Nanobody substitutions against a DUF4911 protein

The target is a DUF4911 domain-containing protein from Desulfobacterales.

Target sequence: MNTVRQYYRVDRHRINMVRFIFEAYEGVAVVTTLDAARGSIVLAVAPGCTETARMVMNDLGRHFLIEPCSAPVKVESNSNEADND

Starting nanobody, numbered sequentially along the chain: QVQLVESGGALVQPGGSLRLSCAASGFTFHVPLMRWYRQAPGKEREWVAGILVVVNLPKYEDSVKGRFTISRDDARNTVYLQMNSLKPEDTAVYYCAKFAIDGGPRGYEYWGQGTQVTVSS

Co-folded model of the target and the binder:
């Protein structure tokens, strides 16, 4: 139940390869594609596996674009909300 | 030319042990994942063991857990499968697979020809 989400932007042509690794080595994370055109993915990381998932992504990131990022799905909320008239 | 060659398969009695080797030559790609599979006559190929290279963490299919051990020798570019307490149901052709991130569109894994393990009762 209590997975940790780790968000990344990856080379969009490498999304399926990243998915293959975590599908082939189960029990670490499940990969969901958030925006294929932008290479946005999220890893739902199993409890106790956050370091493992990070190390795998860091290792892959030496060979193609992988950037940790914040949750890109949320509507932006900031101090200048337009409805505060 | 990339080649994977498995070796070490043999005929053994139940309870015996074997060590399989998977040697690679011409292999210049980054390999984040290595796996062993097996295929018994008339059955589909099944996963047996895998290892995430960067963290050196092995994982095993339930029926071989505690009996089989996957390991690596990076200096020789070789993966091993130590098989102990062998049972007749372990009879199969064993294949190694190395995942290469620069693999072609048809797949990311390179496969060997296989090595036959026969456990006769």
């Amino acid at each position: 139940m209590n997975t940790v989400r780790q968000y990344y932007r990856v080379d969009r042509h490498r999304i399926n390869m990243v998915r293959f690794i975590f599908e082939a080595y189960e029990g670490v994370a499940v990969v969901t594609t958030l925006d294929a055109a932008r290479g946005s993915i999220v890893l739902a990381v199993a409890p106790g596996c956050t370091e493992t998932a990070r190390m795998v992504m860091n290792d892959l990131g030496r060979h193609f674009l992988i950037e940790p990022c914040s949750a890109p799905v949320k509507v932006e909320s900031n101090s200048n909300e337009a409805d505060n008239d | 030319q990339v080649q994977l060659v498995e070796s070490g398969g043999a005929l053994v009695q139940p309870g015996g042990s074997l060590r399989l080797s998977c040697a690679a030559s011409g292999f210049t790609f980054h390999v984040p994942l290595m796996r062993w599979y097996r295929q018994a006559p008339g059955k589909e190929r099944e996963w047996v063991a895998g290892i995430l290279v960067v963290v050196n963490l092995p994982k095993y299919e339930d029926s071989v857990k505690g009996r089989f051990t996957i390991s690596r020798d990076d200096a020789r570019n070789t993966v091993y499968l130590q098989m102990n307490s062998l049972k007749p149901e372990d009879t199969a052709v064993y294949y190694c697979a190395k995942f290469a991130i620069d693999g072609g569109p048809r797949g990311y894994e390179y496969w060997g020809q296989g090595t036959q393990v026969t456990v006769s009762s």

All structures and outcomes here are computed rather than measured, with each substitution judged by how a structure prediction model scores the interface.

1. Problem: The binder's H30, in CDR1, hydrogen-bonds to target D59 and H63 and rests against the latter. What does H30N do? Solution: The predicted effect is negative, so the starting design stays. N30 makes no consistent contact, suggesting that asparagine is too short to bridge these helix residues.

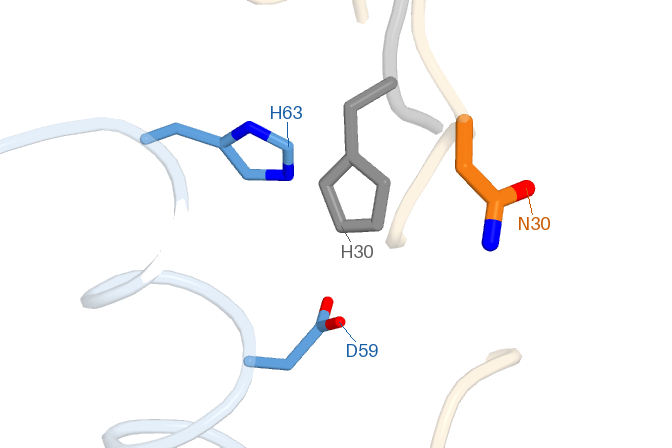
H30N near target D59 and H63, with the old side chain gray, the new one orange and target residues blue. Here and below, any dashes link polar atoms that lie close in one sampled model; a bond that most other predictions lack is treated as absent in the text.

2. Problem: The binder's I51, in CDR2, only grazes target Y25. How does I51T fare? Solution: It scores below the starting design. T51 still grazes Y25, but binder L52 loses target V56 and binder E109 loses target F20. Isoleucine may help support the binding surface from behind.

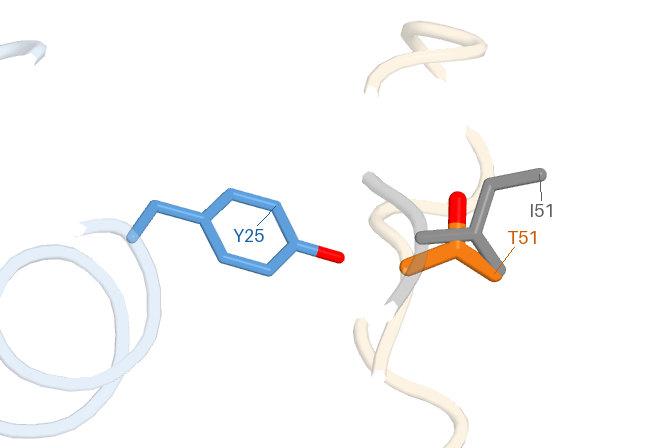
I51T beside target Y25.

3. Problem: Binder R35 lies against target F20 and A24, and binder V54 against target M55, V56 and D59. What happens with R35D/V54I? Solution: The modelled interface deteriorates sharply. The candidate cannot be placed reliably on the target, and neither the charge reversal nor the added bulk can be singled out.

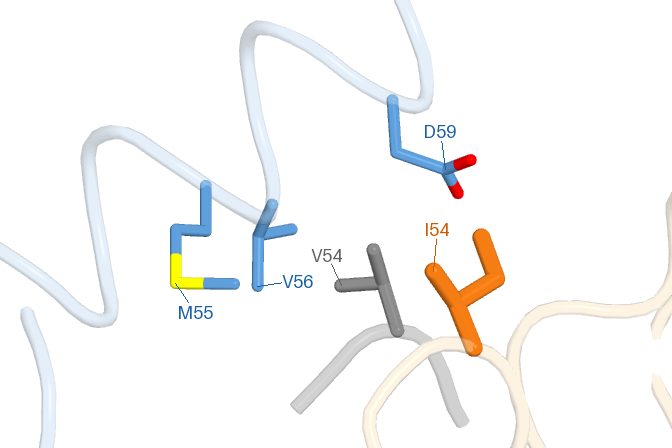
V54I near target M55, V56 and D59, with the candidate laid onto the earlier design's pose.

4. Problem: P32, in the binder's CDR1, contacts target I21 and L60. What is the effect of P32I? Solution: The predicted effect is positive, and this becomes the best design so far. I32 keeps both partners, although binder I101 loses a backbone hydrogen bond to target R14. Isoleucine plausibly fills this hydrophobic patch better than proline.

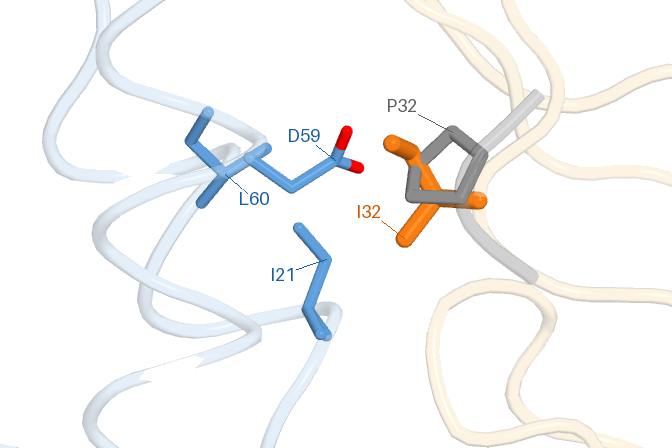
P32I with target I21, D59 and L60.

5. Problem: Binder H30 now hydrogen-bonds to target D59 and leans on D59 and H63. How does H30Y compare? Solution: It is inferior by the score. Tyrosine makes the same contacts, and binder R35 gains target A24, so the contacts do not explain the decline.

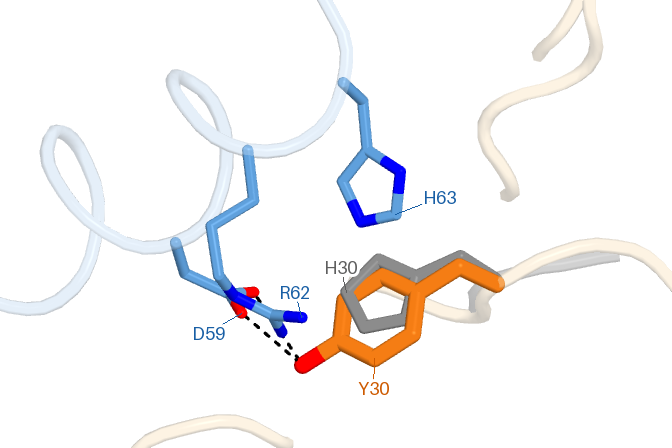
H30Y with target D59, R62 and H63.

6. Problem: What does H30D do at the same binder site, against target D59 and H63? Solution: The candidate scores far below the best design so far. D30 holds only a hydrogen bond to H63, and binder I32 loses target L60. Repulsion between the new carboxylate and D59 is a likely cause.

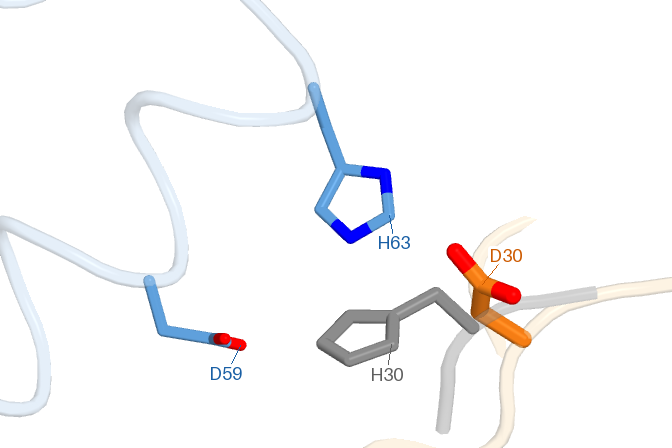
H30D beside target D59 and H63.

7. Problem: Binder I51 sits at the very edge of contact with target Y25. What follows from I51R? Solution: The predicted effect is strongly negative. R51 remains marginal to Y25, while binder P105 gains target H13 and binder H30 stops packing against target D59. A long, charged side chain may disturb the nanobody's own packing.

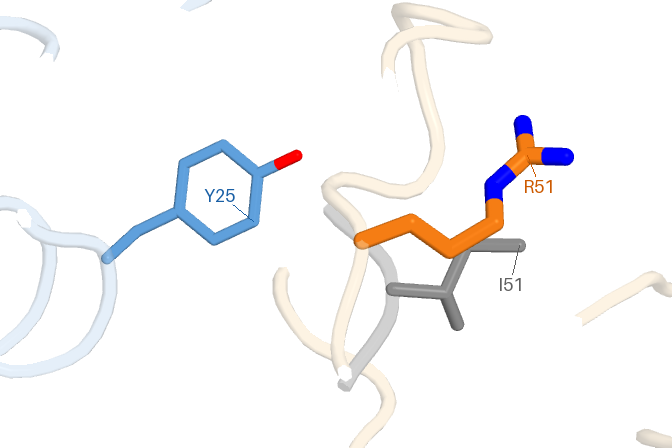
I51R near target Y25.

8. Problem: In the binder's CDR1, F29 has no lasting target contact, while I32 meets target I21 and L60. How does F29E/I32L perform? Solution: The modelled interface deteriorates. E29 makes no lasting contact either, and L32 keeps both partners. Altered loop support or side-chain shape could matter, but the contacts do not settle it.

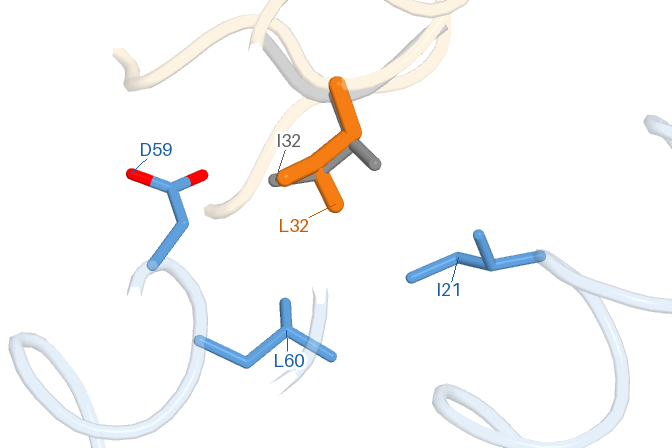
I32L with target I21, D59 and L60.

9. Problem: A100, in the binder's CDR3, brushes target M17. What does A100Y bring? Solution: It scores below the best design so far. Y100 finds no steady partner, though binder I101 picks up target F64. The ring may shift the loop without adding useful packing of its own.

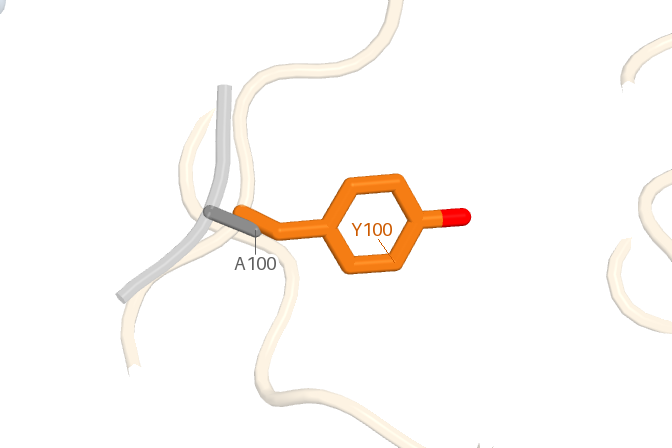
A100Y, with no target residue close enough to be drawn.

10. Problem: Binder L57 forms a backbone hydrogen bond to target Y25, and binder Y108 rests on target M17. What comes of L57F/Y108P? Solution: This candidate is far inferior by the score. No dependable pose emerges. Proline could distort CDR3 or phenylalanine could crowd CDR2, but their effects cannot be separated.

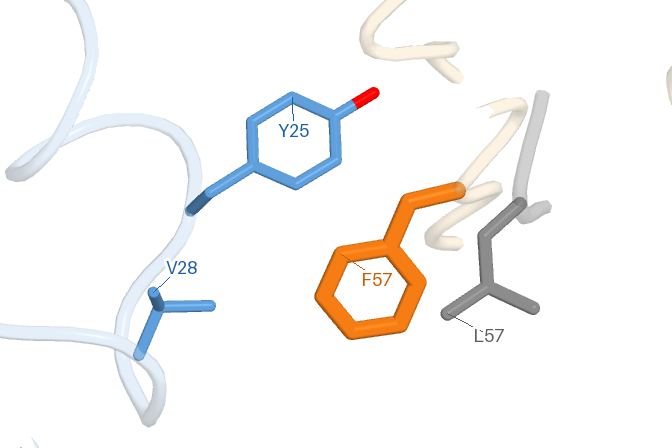
L57F near target Y25 and V28.

11. Problem: Binder P58, in CDR2, skims target Y25, and binder E109, in CDR3, lies against target F20. How does P58I/E109D fare? Solution: The modelled interface improves, and both substitutions join P32I in the best design so far. Both positions keep their contacts, and binder L33 gains target I21. A small adjustment in fit seems plausible, though neither substitution can take sole credit.

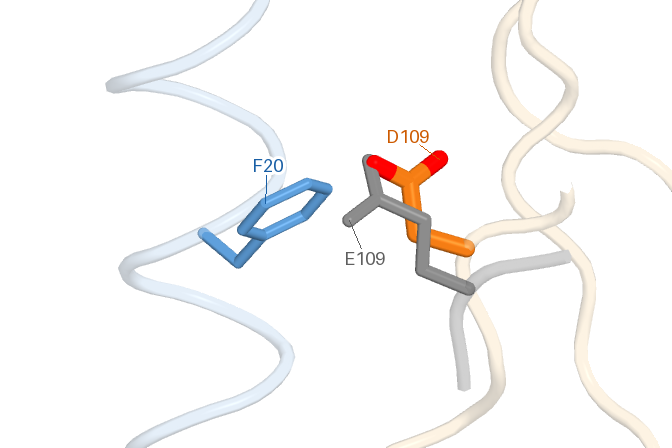
E109D beside target F20.

12. Problem: Binder V54 contacts target V56 and D59, while binder D109 contacts target F20. What does V54A/D109E do? Solution: The predicted effect is strongly negative. A54 loses V56, E109 loses F20, and binder L33 leaves target I21. Binder H30 trades packing against D59 for a hydrogen bond to target H63, and binder G50 and I51 gain backbone hydrogen bonds to target Y25. These bonds apparently cannot offset the lost packing.

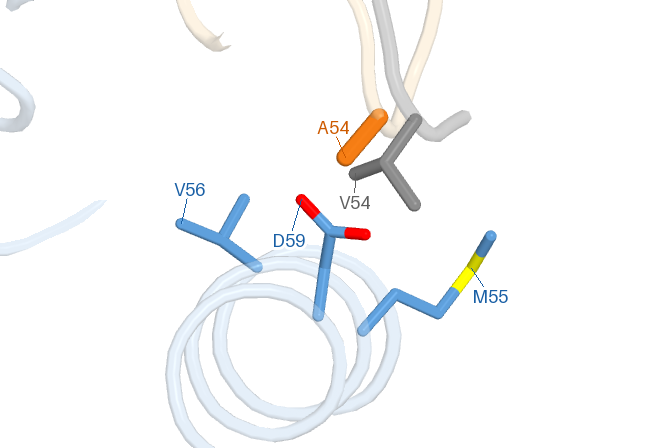
V54A, from V54A/D109E, with target M55, V56 and D59.

13. Problem: Binder I51 lightly touches target Y25, and binder I101 sits against target M17 and H63. Where does I51W/I101H land? Solution: It scores far below the best design so far. Its placement on the target is uncertain. Tryptophan may crowd the base of CDR2, or histidine may suit M17 poorly.

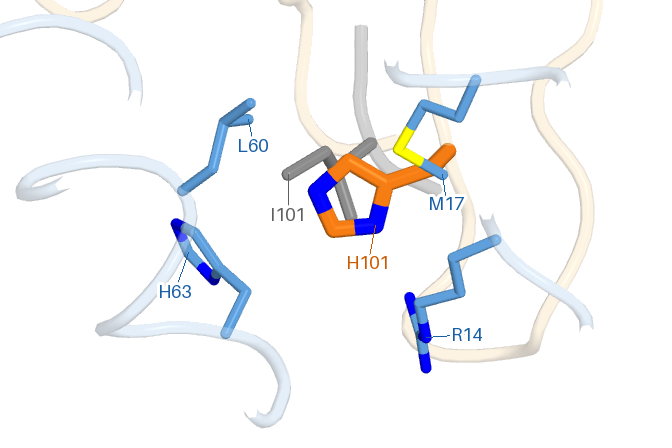
I101H with target R14, M17, L60 and H63.

14. Problem: With binder V54 resting on target V56 and D59, what is the effect of V54S? Solution: The modelled interface deteriorates greatly. S54 retains only D59. Binder L33 shifts from target I21 to F20, binder D109 loses F20, and binder V55 gains target T52. Small, polar serine is probably a poor partner for hydrophobic V56.

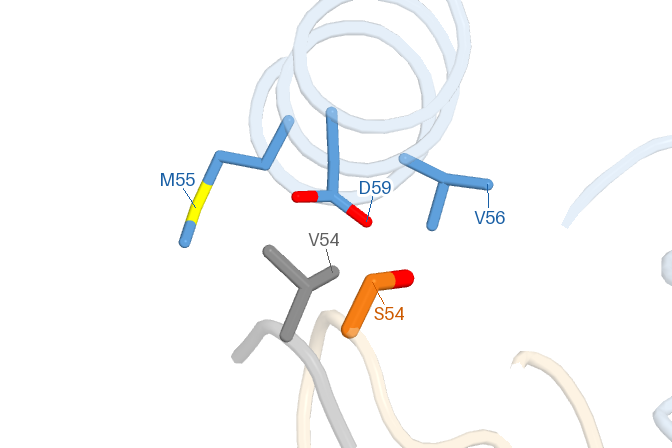
V54S near target M55, V56 and D59.

15. Problem: What does V54A do alone, at this same binder position facing target V56 and D59? Solution: It is far inferior by the score. A54 touches both partners, but binder H30 loses its hydrogen bond and packing with D59. Being nonpolar seems insufficient: valine's bulk may help seat the binder on this helix. This substitution could also account for the decline in candidate 12.

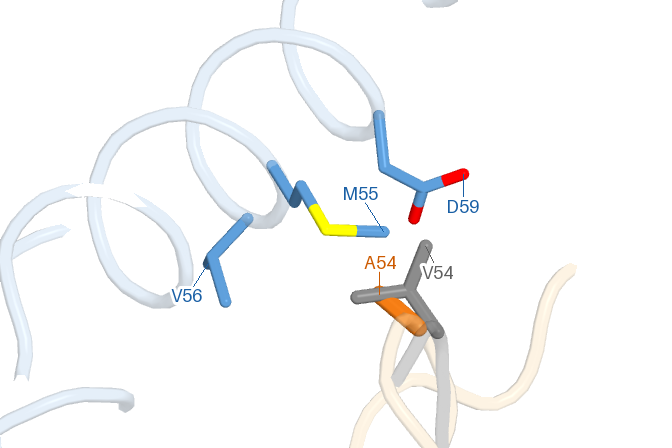
V54A alone, with target M55, V56 and D59.

16. Problem: P105, in the binder's CDR3, makes glancing contact with target H13, R14 and M17. How does P105R compare? Solution: The score is essentially unchanged, so proline stays. R105 forms a backbone hydrogen bond to R14, which appears to bring little net benefit.

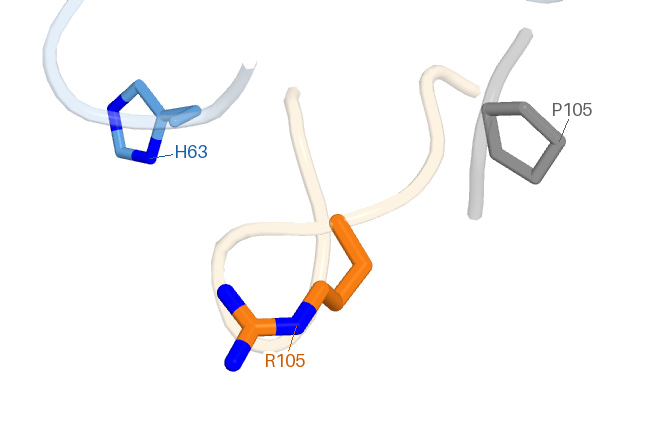
P105R with target H63, the old binder laid onto the new pose.

17. Problem: F99, in the binder's CDR3, presses against target M17, F20 and I21. What happens with F99A? Solution: The candidate scores above the best design so far, and the substitution is kept. A99 touches only F20, but binder Y108 gains target M17 and F20, and binder L33 gains target A24. Binder L57 loses its packing against target Y25. Removing the ring may let neighbouring side chains settle onto the helix.

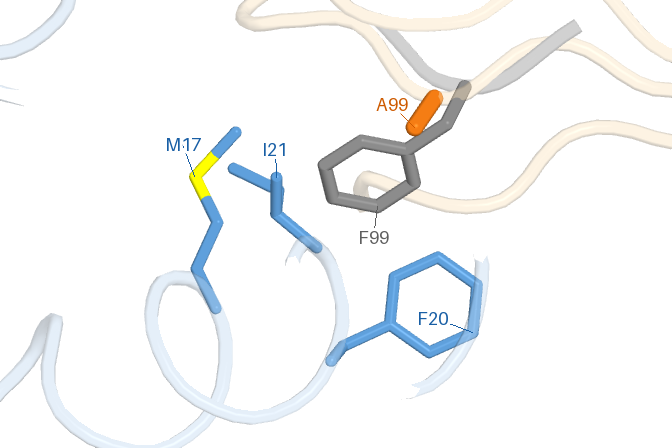
F99A with target M17, F20 and I21.

The best design overall is candidate 17, carrying P32I/P58I/F99A/E109D. It scores far above the starting nanobody, and its interface is predicted with confidence.

Final sequence: QVQLVESGGALVQPGGSLRLSCAASGFTFHVILMRWYRQAPGKEREWVAGILVVVNLIKYEDSVKGRFTISRDDARNTVYLQMNSLKPEDTAVYYCAKAAIDGGPRGYDYWGQGTQVTVSS

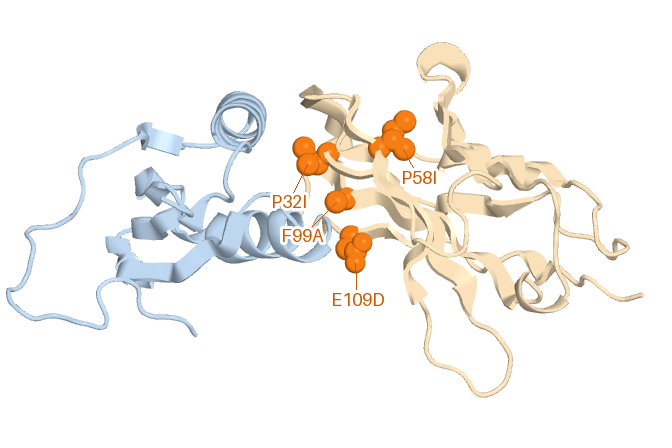
The final complex, with the target pale blue, the binder pale orange and the side chains that differ from the start as orange spheres.

The predictions favor a binder that covers the target's hydrophobic helix faces with carefully sized side chains. Against target D59 and H63, histidine at binder position 30 is preferred over asparagine, tyrosine and especially aspartate. Branched hydrophobic residues suit the nearby sites: isoleucine at binder position 32 for target I21 and L60, and valine at 54 for target V56 and D59. Binder L33, L52 and K59 surround target Y25, with binder L57 adding a backbone hydrogen bond.

Around target M17 and F20, the predictions favor a small alanine at binder position 99, with the aromatic Y108 covering both residues. Binder I101 also meets M17, and binder R35 and D109 meet F20, though none of these is tested alone. The binder's I58 and D109 are favored as a pair.

The changes to avoid, by these predictions, are an acid at binder position 30, a smaller residue at 54, a bulky ring at 100, and a polar or charged replacement for I51, even though that residue hardly reaches the target.